Designing an antibody against ribosomal silencing factor RsfS

We began with an antibody Fv modelled against the ribosomal silencing factor RsfS from Gleimia. Its long CDR-H3 lay across the target's strands, while other antibody loops met the target loops alongside. Every structure and binding effect described here was a computational prediction, and none was measured.

The target sequence: MAISAQAREILDIAVAASEAKLGINPVALEVTDRMPFTDVFLVVSAESPRQVNAIANEIVDELIKHGHKRAKMEGKDEASWILVDCRDVIVHVMLDEKREFYALERLWADAPEVPIEVTPR

The starting design: VH: QVQLQESGPGLVKPSETLSLTCTVSGGSSDFLYYFLGWIRQPPGKGLEWIGSIDFGGRTYYNPSLKSRVTISVDTSKNQFSLKMNSMTAADTAVYYCAREDYTFDKSKGLYVSLYFDYWGQGTLVTVSS VL: QSALTQPPSVSGAPGQRVAISCTGSSAKVELLRLVHWYQQLPRTAPKLLIYGNNKRPSGVPDRFSGSQSGTSASLVITGLQPEDEADYFCQSYDSSLKISVFGTGTKVTVL

Predicted starting complex, target first:
Amino acid sequence: MAISAQAREILDIAVAASEAKLGINPVALEVTDRMPFTDVFLVVSAESPRQVNAIANEIVDELIKHGHKRAKMEGKDEASWILVDCRDVIVHVMLDEKREFYALERLWADAPEVPIEVTPR
Amino acid sequence: QVQLQESGPGLVKPSETLSLTCTVSGGSSDFLYYFLGWIRQPPGKGLEWIGSIDFGGRTYYNPSLKSRVTISVDTSKNQFSLKMNSMTAADTAVYYCAREDYTFDKSKGLYVSLYFDYWGQGTLVTVSS
Amino acid sequence: QSALTQPPSVSGAPGQRVAISCTGSSAKVELLRLVHWYQQLPRTAPKLLIYGNNKRPSGVPDRFSGSQSGTSASLVITGLQPEDEADYFCQSYDSSLKISVFGTGTKVTVL
């Protein structure tokens, strides 16, 4: 992997937290070529604004438990796209029905995928 | 509290190389999590961004100055440096170092912006023969 | 050449409202998506006043506010005070070119 050890740790915690709250289709993209602080975007979706918030909150809670106190959220009120900013990793939690409209993955289509452990459902 | 302090010579002769150092102190050991930038201001004039260096050591330069500028970091000393070759009278200015942080706009796709949240007090550099 | 333009000066009496515009060329409208503002008191370093269009760092009085509307960004000072006499700069980041851009600067004079 071309990402830092700290980014890998944050990513793994975020993926596990997302899975615990039934995040849909998590995808990790290496963005080191285009982002000045960030190695990885994790993109995950949910079926409702309430579930979007639940995933984002679980990610932040788990990161704090593991000593990553700089996790910050943007977009929590409307909960259609919450950005969980962990600097080395940025997690994008979206309403599934709007994921294609936001086009984040399309705009970053040239970014290599980063392997993640996801339980098939 | 994060504190930044510029140091270096106040006088440089024409055609010589300016060498400045910025020492970052205070706060947590979070120096590695931010951009660090150099900005200059000729007396009585506006602000001009010179360049920045990110956590991984990647440098970004103002295109108008890029051929003359080198920015580097020494993480063991919490210092970063500016070298600017071929100085002229037009380069007389107060030189600032500053810490950069970022923010996002998501309204029309993701857009990232950087801003300067803490500034050093500045050091006047005069280019005079 | 600056991609962000500000009026060279504005003035107001104590207690009044002044507004400072920050405009870009039509080719650089994206610079106005996120605009930051700095206050520079005489003989001092710039200080962050507003970031992300409208966010105030801790310690900045609420009489300073920022907004963005399509083709321009604006810094507004209400209840103008003598200590507000300073230079004010807008700034943005061109994410496609990865460069920081400062506005031309505005001197605020308190009459």

I'll mark antibody residues H: or L: for heavy or light, numbered sequentially along each chain, and leave target residues without a prefix. At the start, H:Phe104, H:Lys106 and H:Leu110 covered a largely hydrophobic face that included Trp81 and Leu83. H:Phe35, H:Tyr102 and H:Leu114 gathered around Phe37 in a target loop, and H:Asp30 formed a salt bridge with Arg70.

The first trial was H:Leu110Phe, in CDR-H3, where the leucine lay against Phe41, Trp81, His92 and Leu104. Taken on its own, the mutation was predicted to favor binding, and it was kept. The phenylalanine retained Phe41 and His92 and traded the others for Met35 and Leu83. A broad, flat ring probably covered this hydrophobic face more fully.

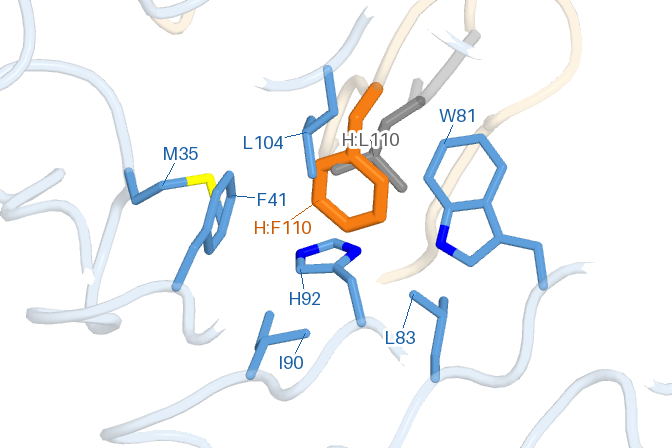
H:Leu110Phe, with the old side chain gray, the new one orange, and target residues including Met35, Phe41, Leu83 and His92 blue. The close-ups each come from a single predicted structure, whose polar contacts are dashed; the discussion ignores those that don't recur across predictions.

Next came L:Ser95Thr, at a CDR-L3 serine that only grazed Arg34. Predicted affinity held steady against the best design so far, and the serine stayed. Threonine made the same glancing contact, so its extra methyl group apparently found little to do.

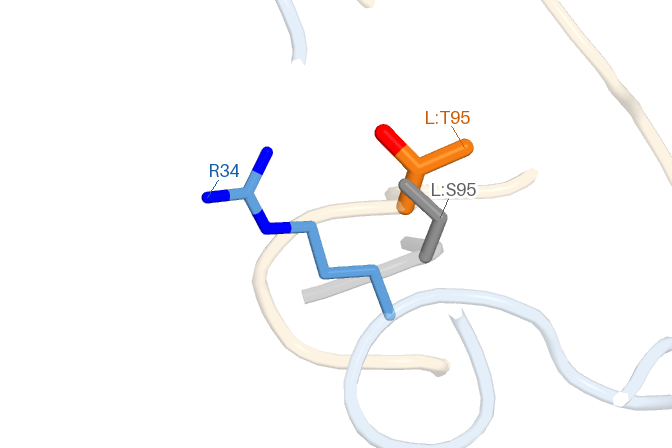
L:Ser95Thr beside the target's Arg34.

H:Phe35Val changed a CDR-H1 residue that rested on Pro36 and Phe37. In this variant, modelled binding was stronger than in the best design so far, and the valine was carried forward. It kept Phe37, gave up Pro36 and reached Arg87, while nearby H:Tyr33 gained contact with Cys86 and a hydrogen bond to His68. Removing bulk may have let the loop settle differently, to its neighbor's benefit.

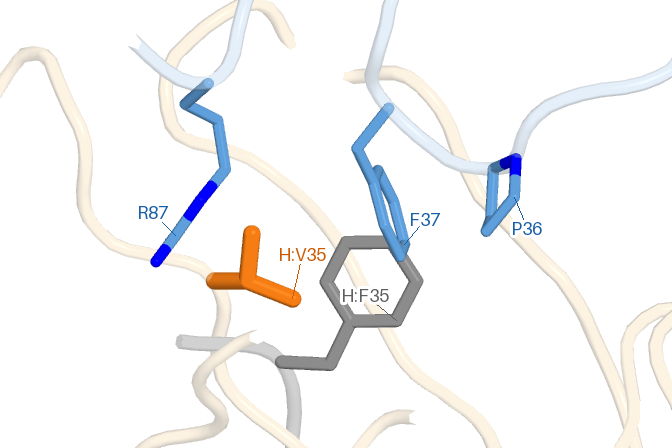
H:Phe35Val with the target's Pro36, Phe37 and Arg87.

H:Tyr33Gln replaced that neighbor, which touched His68, Arg70 and Cys86 and hydrogen-bonded through its backbone to Arg87. By itself, the mutation appeared to disfavor binding in the prediction, and it was dropped. Glutamine kept the backbone bond and made a hydrogen bond to Arg70, but lost His68 and Cys86. A new polar contact seemingly could not make up for the ring.

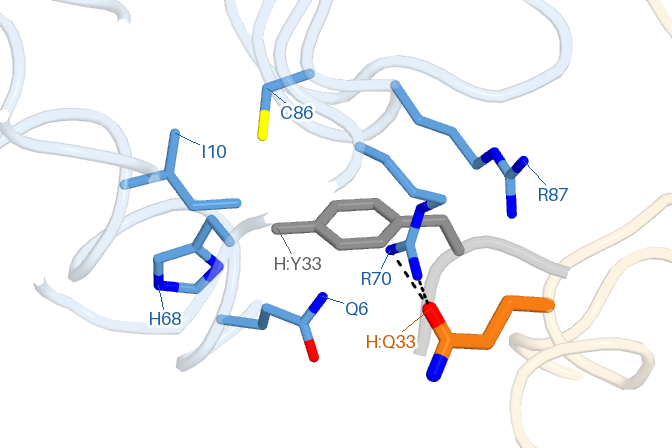
H:Tyr33Gln among target residues including His68, Arg70, Cys86 and Arg87.

In CDR-H2, H:Ser52Phe altered a serine that sat against Phe37. Under this mutation, computed affinity went down, so the serine remained. The phenylalanine merely brushed Pro36, and H:Tyr33 lost His68 and Cys86. There was probably too little room for a ring beside Phe37.

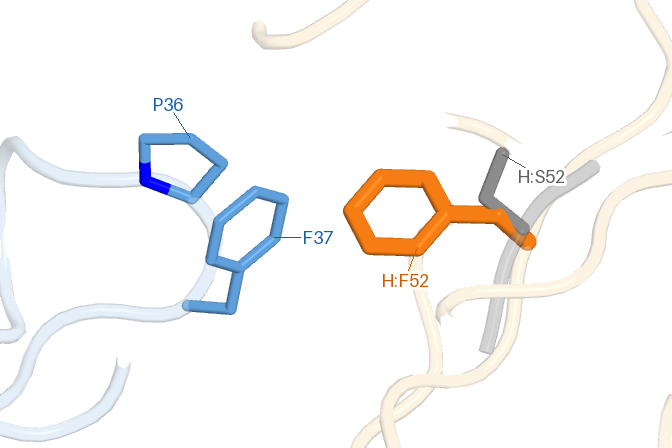
H:Ser52Phe with the target's Pro36 and Phe37.

H:Phe110Trp took us back to CDR-H3, where the phenylalanine by now touched Met35, Phe41, Trp81, Leu83, His92 and Leu104. This variant was predicted to bind about as strongly as the best design so far, which kept its phenylalanine. Tryptophan reached Trp108 but let go of Trp81. The face seemed to accept either aromatic, with no net reward for the larger one.

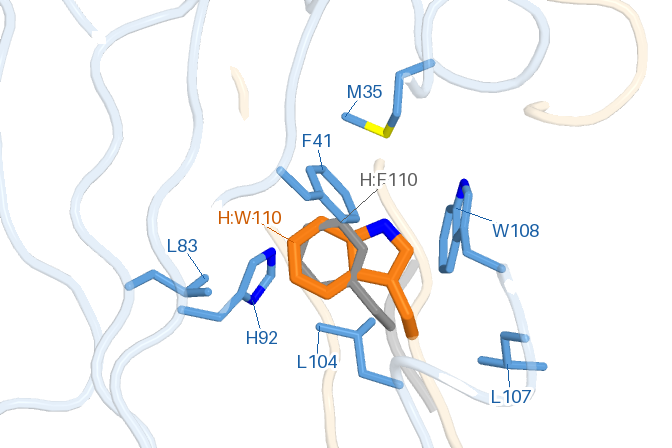
H:Phe110Trp with target residues including Met35, Phe41, Leu104 and Trp108.

H:Thr59Ala changed a CDR-H2 residue that had no lasting contact with the target. Taken alone, it was computed to favor binding, and it joined the design. Alanine made no lasting contact either, but H:Tyr60 gained a hydrogen bond to the backbone of Pro36. H:Tyr102 moved its own bond from that backbone to Phe37's and picked up Met35. The effect was presumably indirect, and the contacts did not reveal its cause.

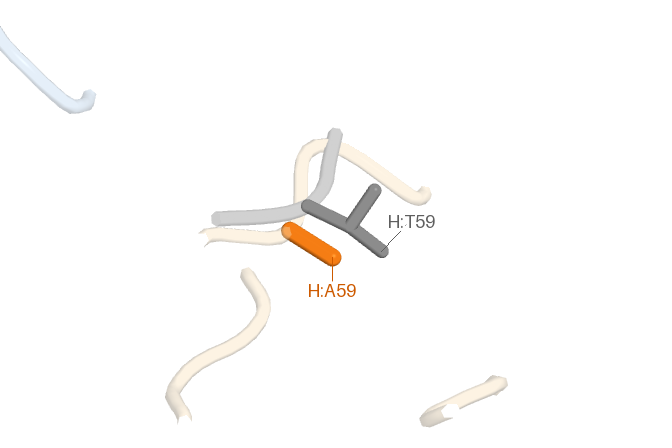
H:Thr59Ala, with no target residue near enough to be drawn.

Then came H:Tyr33Ile. At this point the tyrosine touched Gln6 and Ile10 on a target helix, as well as His68, Arg70, Cys86 and Arg87. With the mutation, predicted affinity fell sharply, and the tyrosine stayed. Isoleucine held no consistent contact with the target at all. Like glutamine, it lacked the long, hydroxyl-tipped ring that probably allowed tyrosine to span this site.

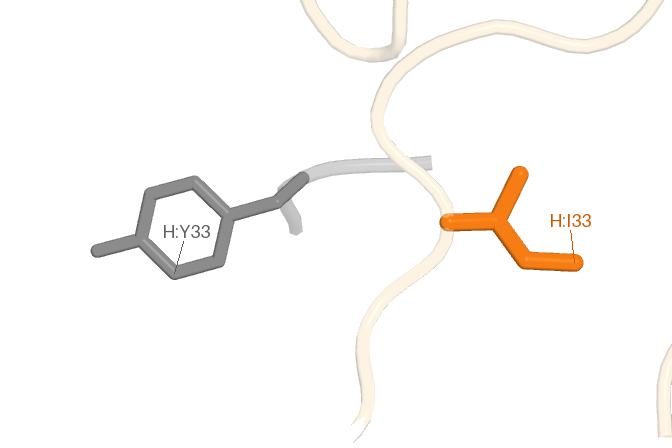
H:Tyr33Ile, with the previous antibody laid onto the new pose and no target residues drawn.

H:Asp30His, also in CDR-H1, replaced an aspartate that now only skimmed Gly67. In this variant, modelled binding was far weaker than in the best design so far, and it was discarded. Histidine found no stable partner, and H:Tyr33 came away from Gln6, Ile10 and His68. The aspartate may have supported the loop's shape, or its negative charge may have suited the region around Arg70.

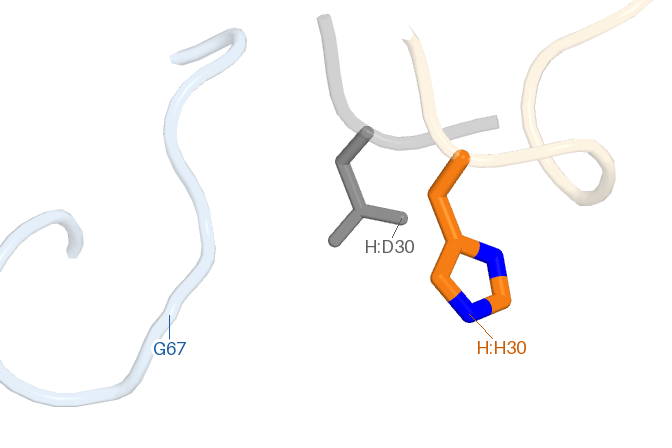
H:Asp30His near the target's Gly67.

H:Phe104Pro altered a CDR-H3 ring lying across Glu74, Leu83, Asp85 and Ile90. On its own, the mutation was predicted to disfavor binding strongly, and it was not kept. Proline reached only Glu74 and Leu83, while H:Tyr102 lost contacts with Met35 and Pro36. Both the smaller surface and proline's constraint on the backbone could have contributed.

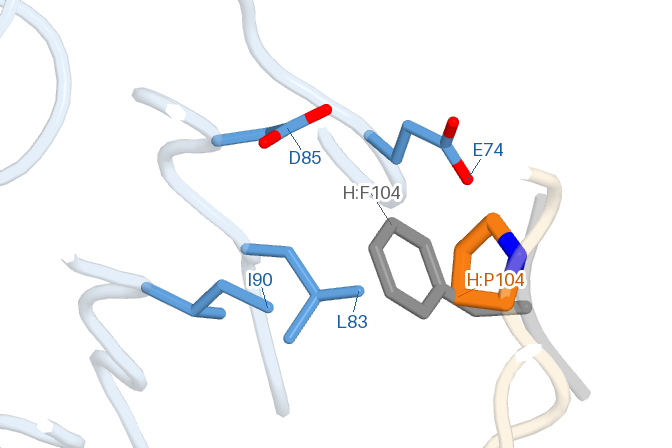
H:Phe104Pro with the target's Glu74, Leu83, Asp85 and Ile90.

H:Asp54Glu lengthened a CDR-H2 side chain that leaned on Phe37. Under this mutation, computed affinity went down a long way, so the aspartate was retained. Glutamate met Pro36 instead, and H:Tyr33 lost Ile10 and its hydrogen bond to His68, though it gained one to Gln6. Since the charge was unchanged, the extra length was the likely difficulty.

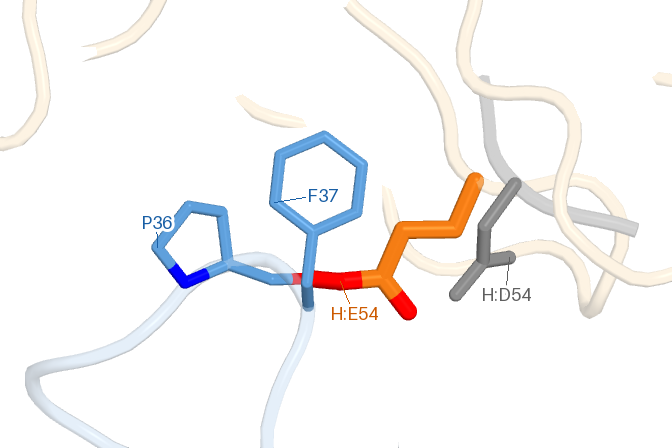
H:Asp54Glu beside the target's Pro36 and Phe37.

In CDR-L3, L:Lys98Arg replaced a lysine that hydrogen-bonded to the backbone of Asp33 and lay along Arg34 and Pro36. The variant's predicted binding was much weaker than that of the best design so far, and the lysine stayed. Arginine kept Asp33 and Arg34 but lost Pro36, and H:Tyr33 again shed contacts. Its bulkier tip may have shifted the way the whole antibody sat.

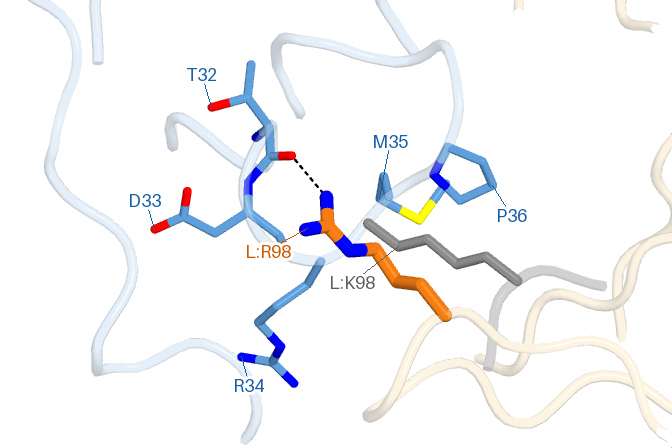
L:Lys98Arg along the target loop from Thr32 to Pro36.

L:Tyr93Trp changed another CDR-L3 residue, one resting against Pro36. Taken on its own, it appeared binding-neutral in the prediction and was not adopted. Tryptophan met the same proline, suggesting that either ring supplied the flat surface needed there.

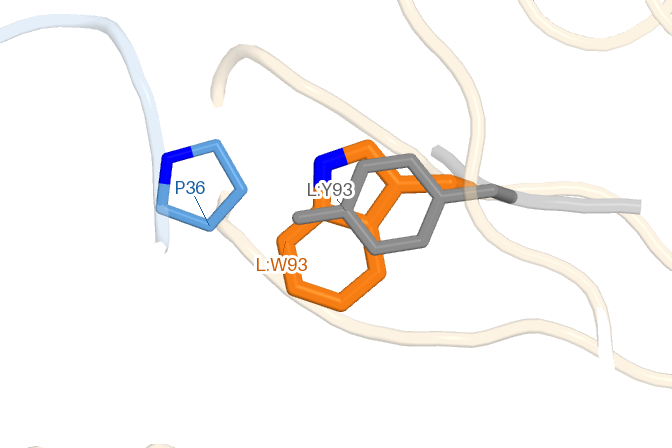
L:Tyr93Trp with the target's Pro36.

H:Ile53Ala shortened a CDR-H2 residue in marginal contact with Phe37. Expected affinity held about steady, and the isoleucine remained. Alanine was just as marginal, and although H:Phe104 lost Glu74, the side chain at H:53 seemed to contribute little.

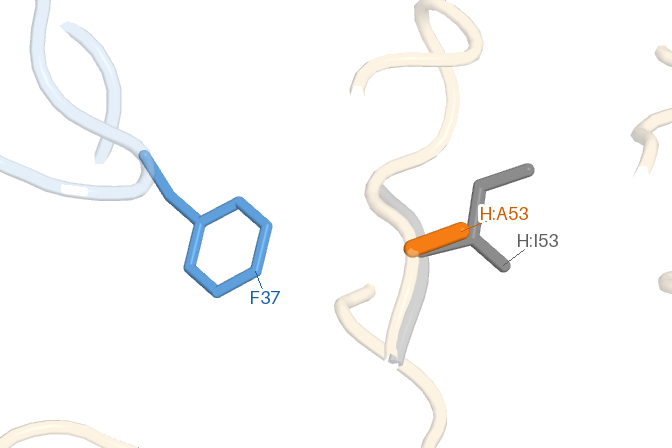
H:Ile53Ala near the target's Phe37.

The best design overall was therefore H:Phe35Val/H:Thr59Ala/H:Leu110Phe, which was predicted to bind far better than the starting design and had a confidently modelled interface.

The final design: VH: QVQLQESGPGLVKPSETLSLTCTVSGGSSDFLYYVLGWIRQPPGKGLEWIGSIDFGGRAYYNPSLKSRVTISVDTSKNQFSLKMNSMTAADTAVYYCAREDYTFDKSKGFYVSLYFDYWGQGTLVTVSS VL: QSALTQPPSVSGAPGQRVAISCTGSSAKVELLRLVHWYQQLPRTAPKLLIYGNNKRPSGVPDRFSGSQSGTSASLVITGLQPEDEADYFCQSYDSSLKISVFGTGTKVTVL

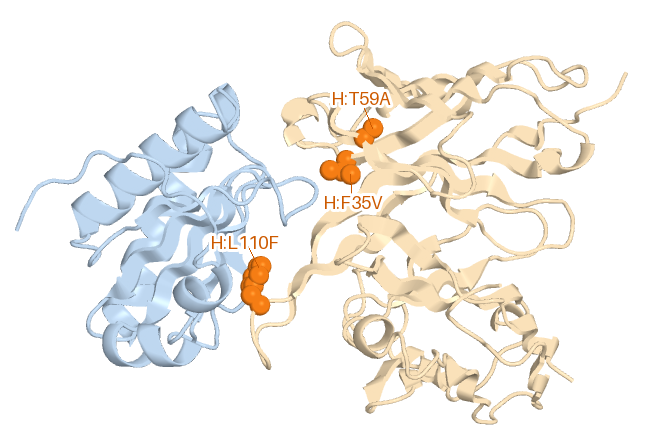
The final complex, with the target pale blue, the antibody pale orange and the side chains that differ from the start as orange spheres.

So what did this target want from a binder? The predictions favored aromatic rings over its strands, with phenylalanine at H:104 and phenylalanine or tryptophan at H:110, and a tyrosine at H:33 reaching from the helix to His68 and Cys86. Around Pro36 and Phe37, they favored compact residues, namely valine at H:35, serine at H:52 and aspartate at H:54, together with lysine at L:98 and either tested aromatic at L:93. Outside the main contacts, they preferred aspartate at H:30 and alanine at H:59. In the final model, H:Tyr60 and H:Tyr102 also hydrogen-bonded to the Phe37 loop, and H:Asp101 paired with Arg70, Lys72 and Arg87, though no trial tested those antibody positions.

The predictions argued against giving up the rings at H:33 and H:104, adding bulk beside Phe37, and assuming that a swap preserving charge was harmless. Several unfavorable mutations elsewhere coincided with H:Tyr33 losing contacts, so they seemed to favor side chains that fitted their own site while leaving that tyrosine seated.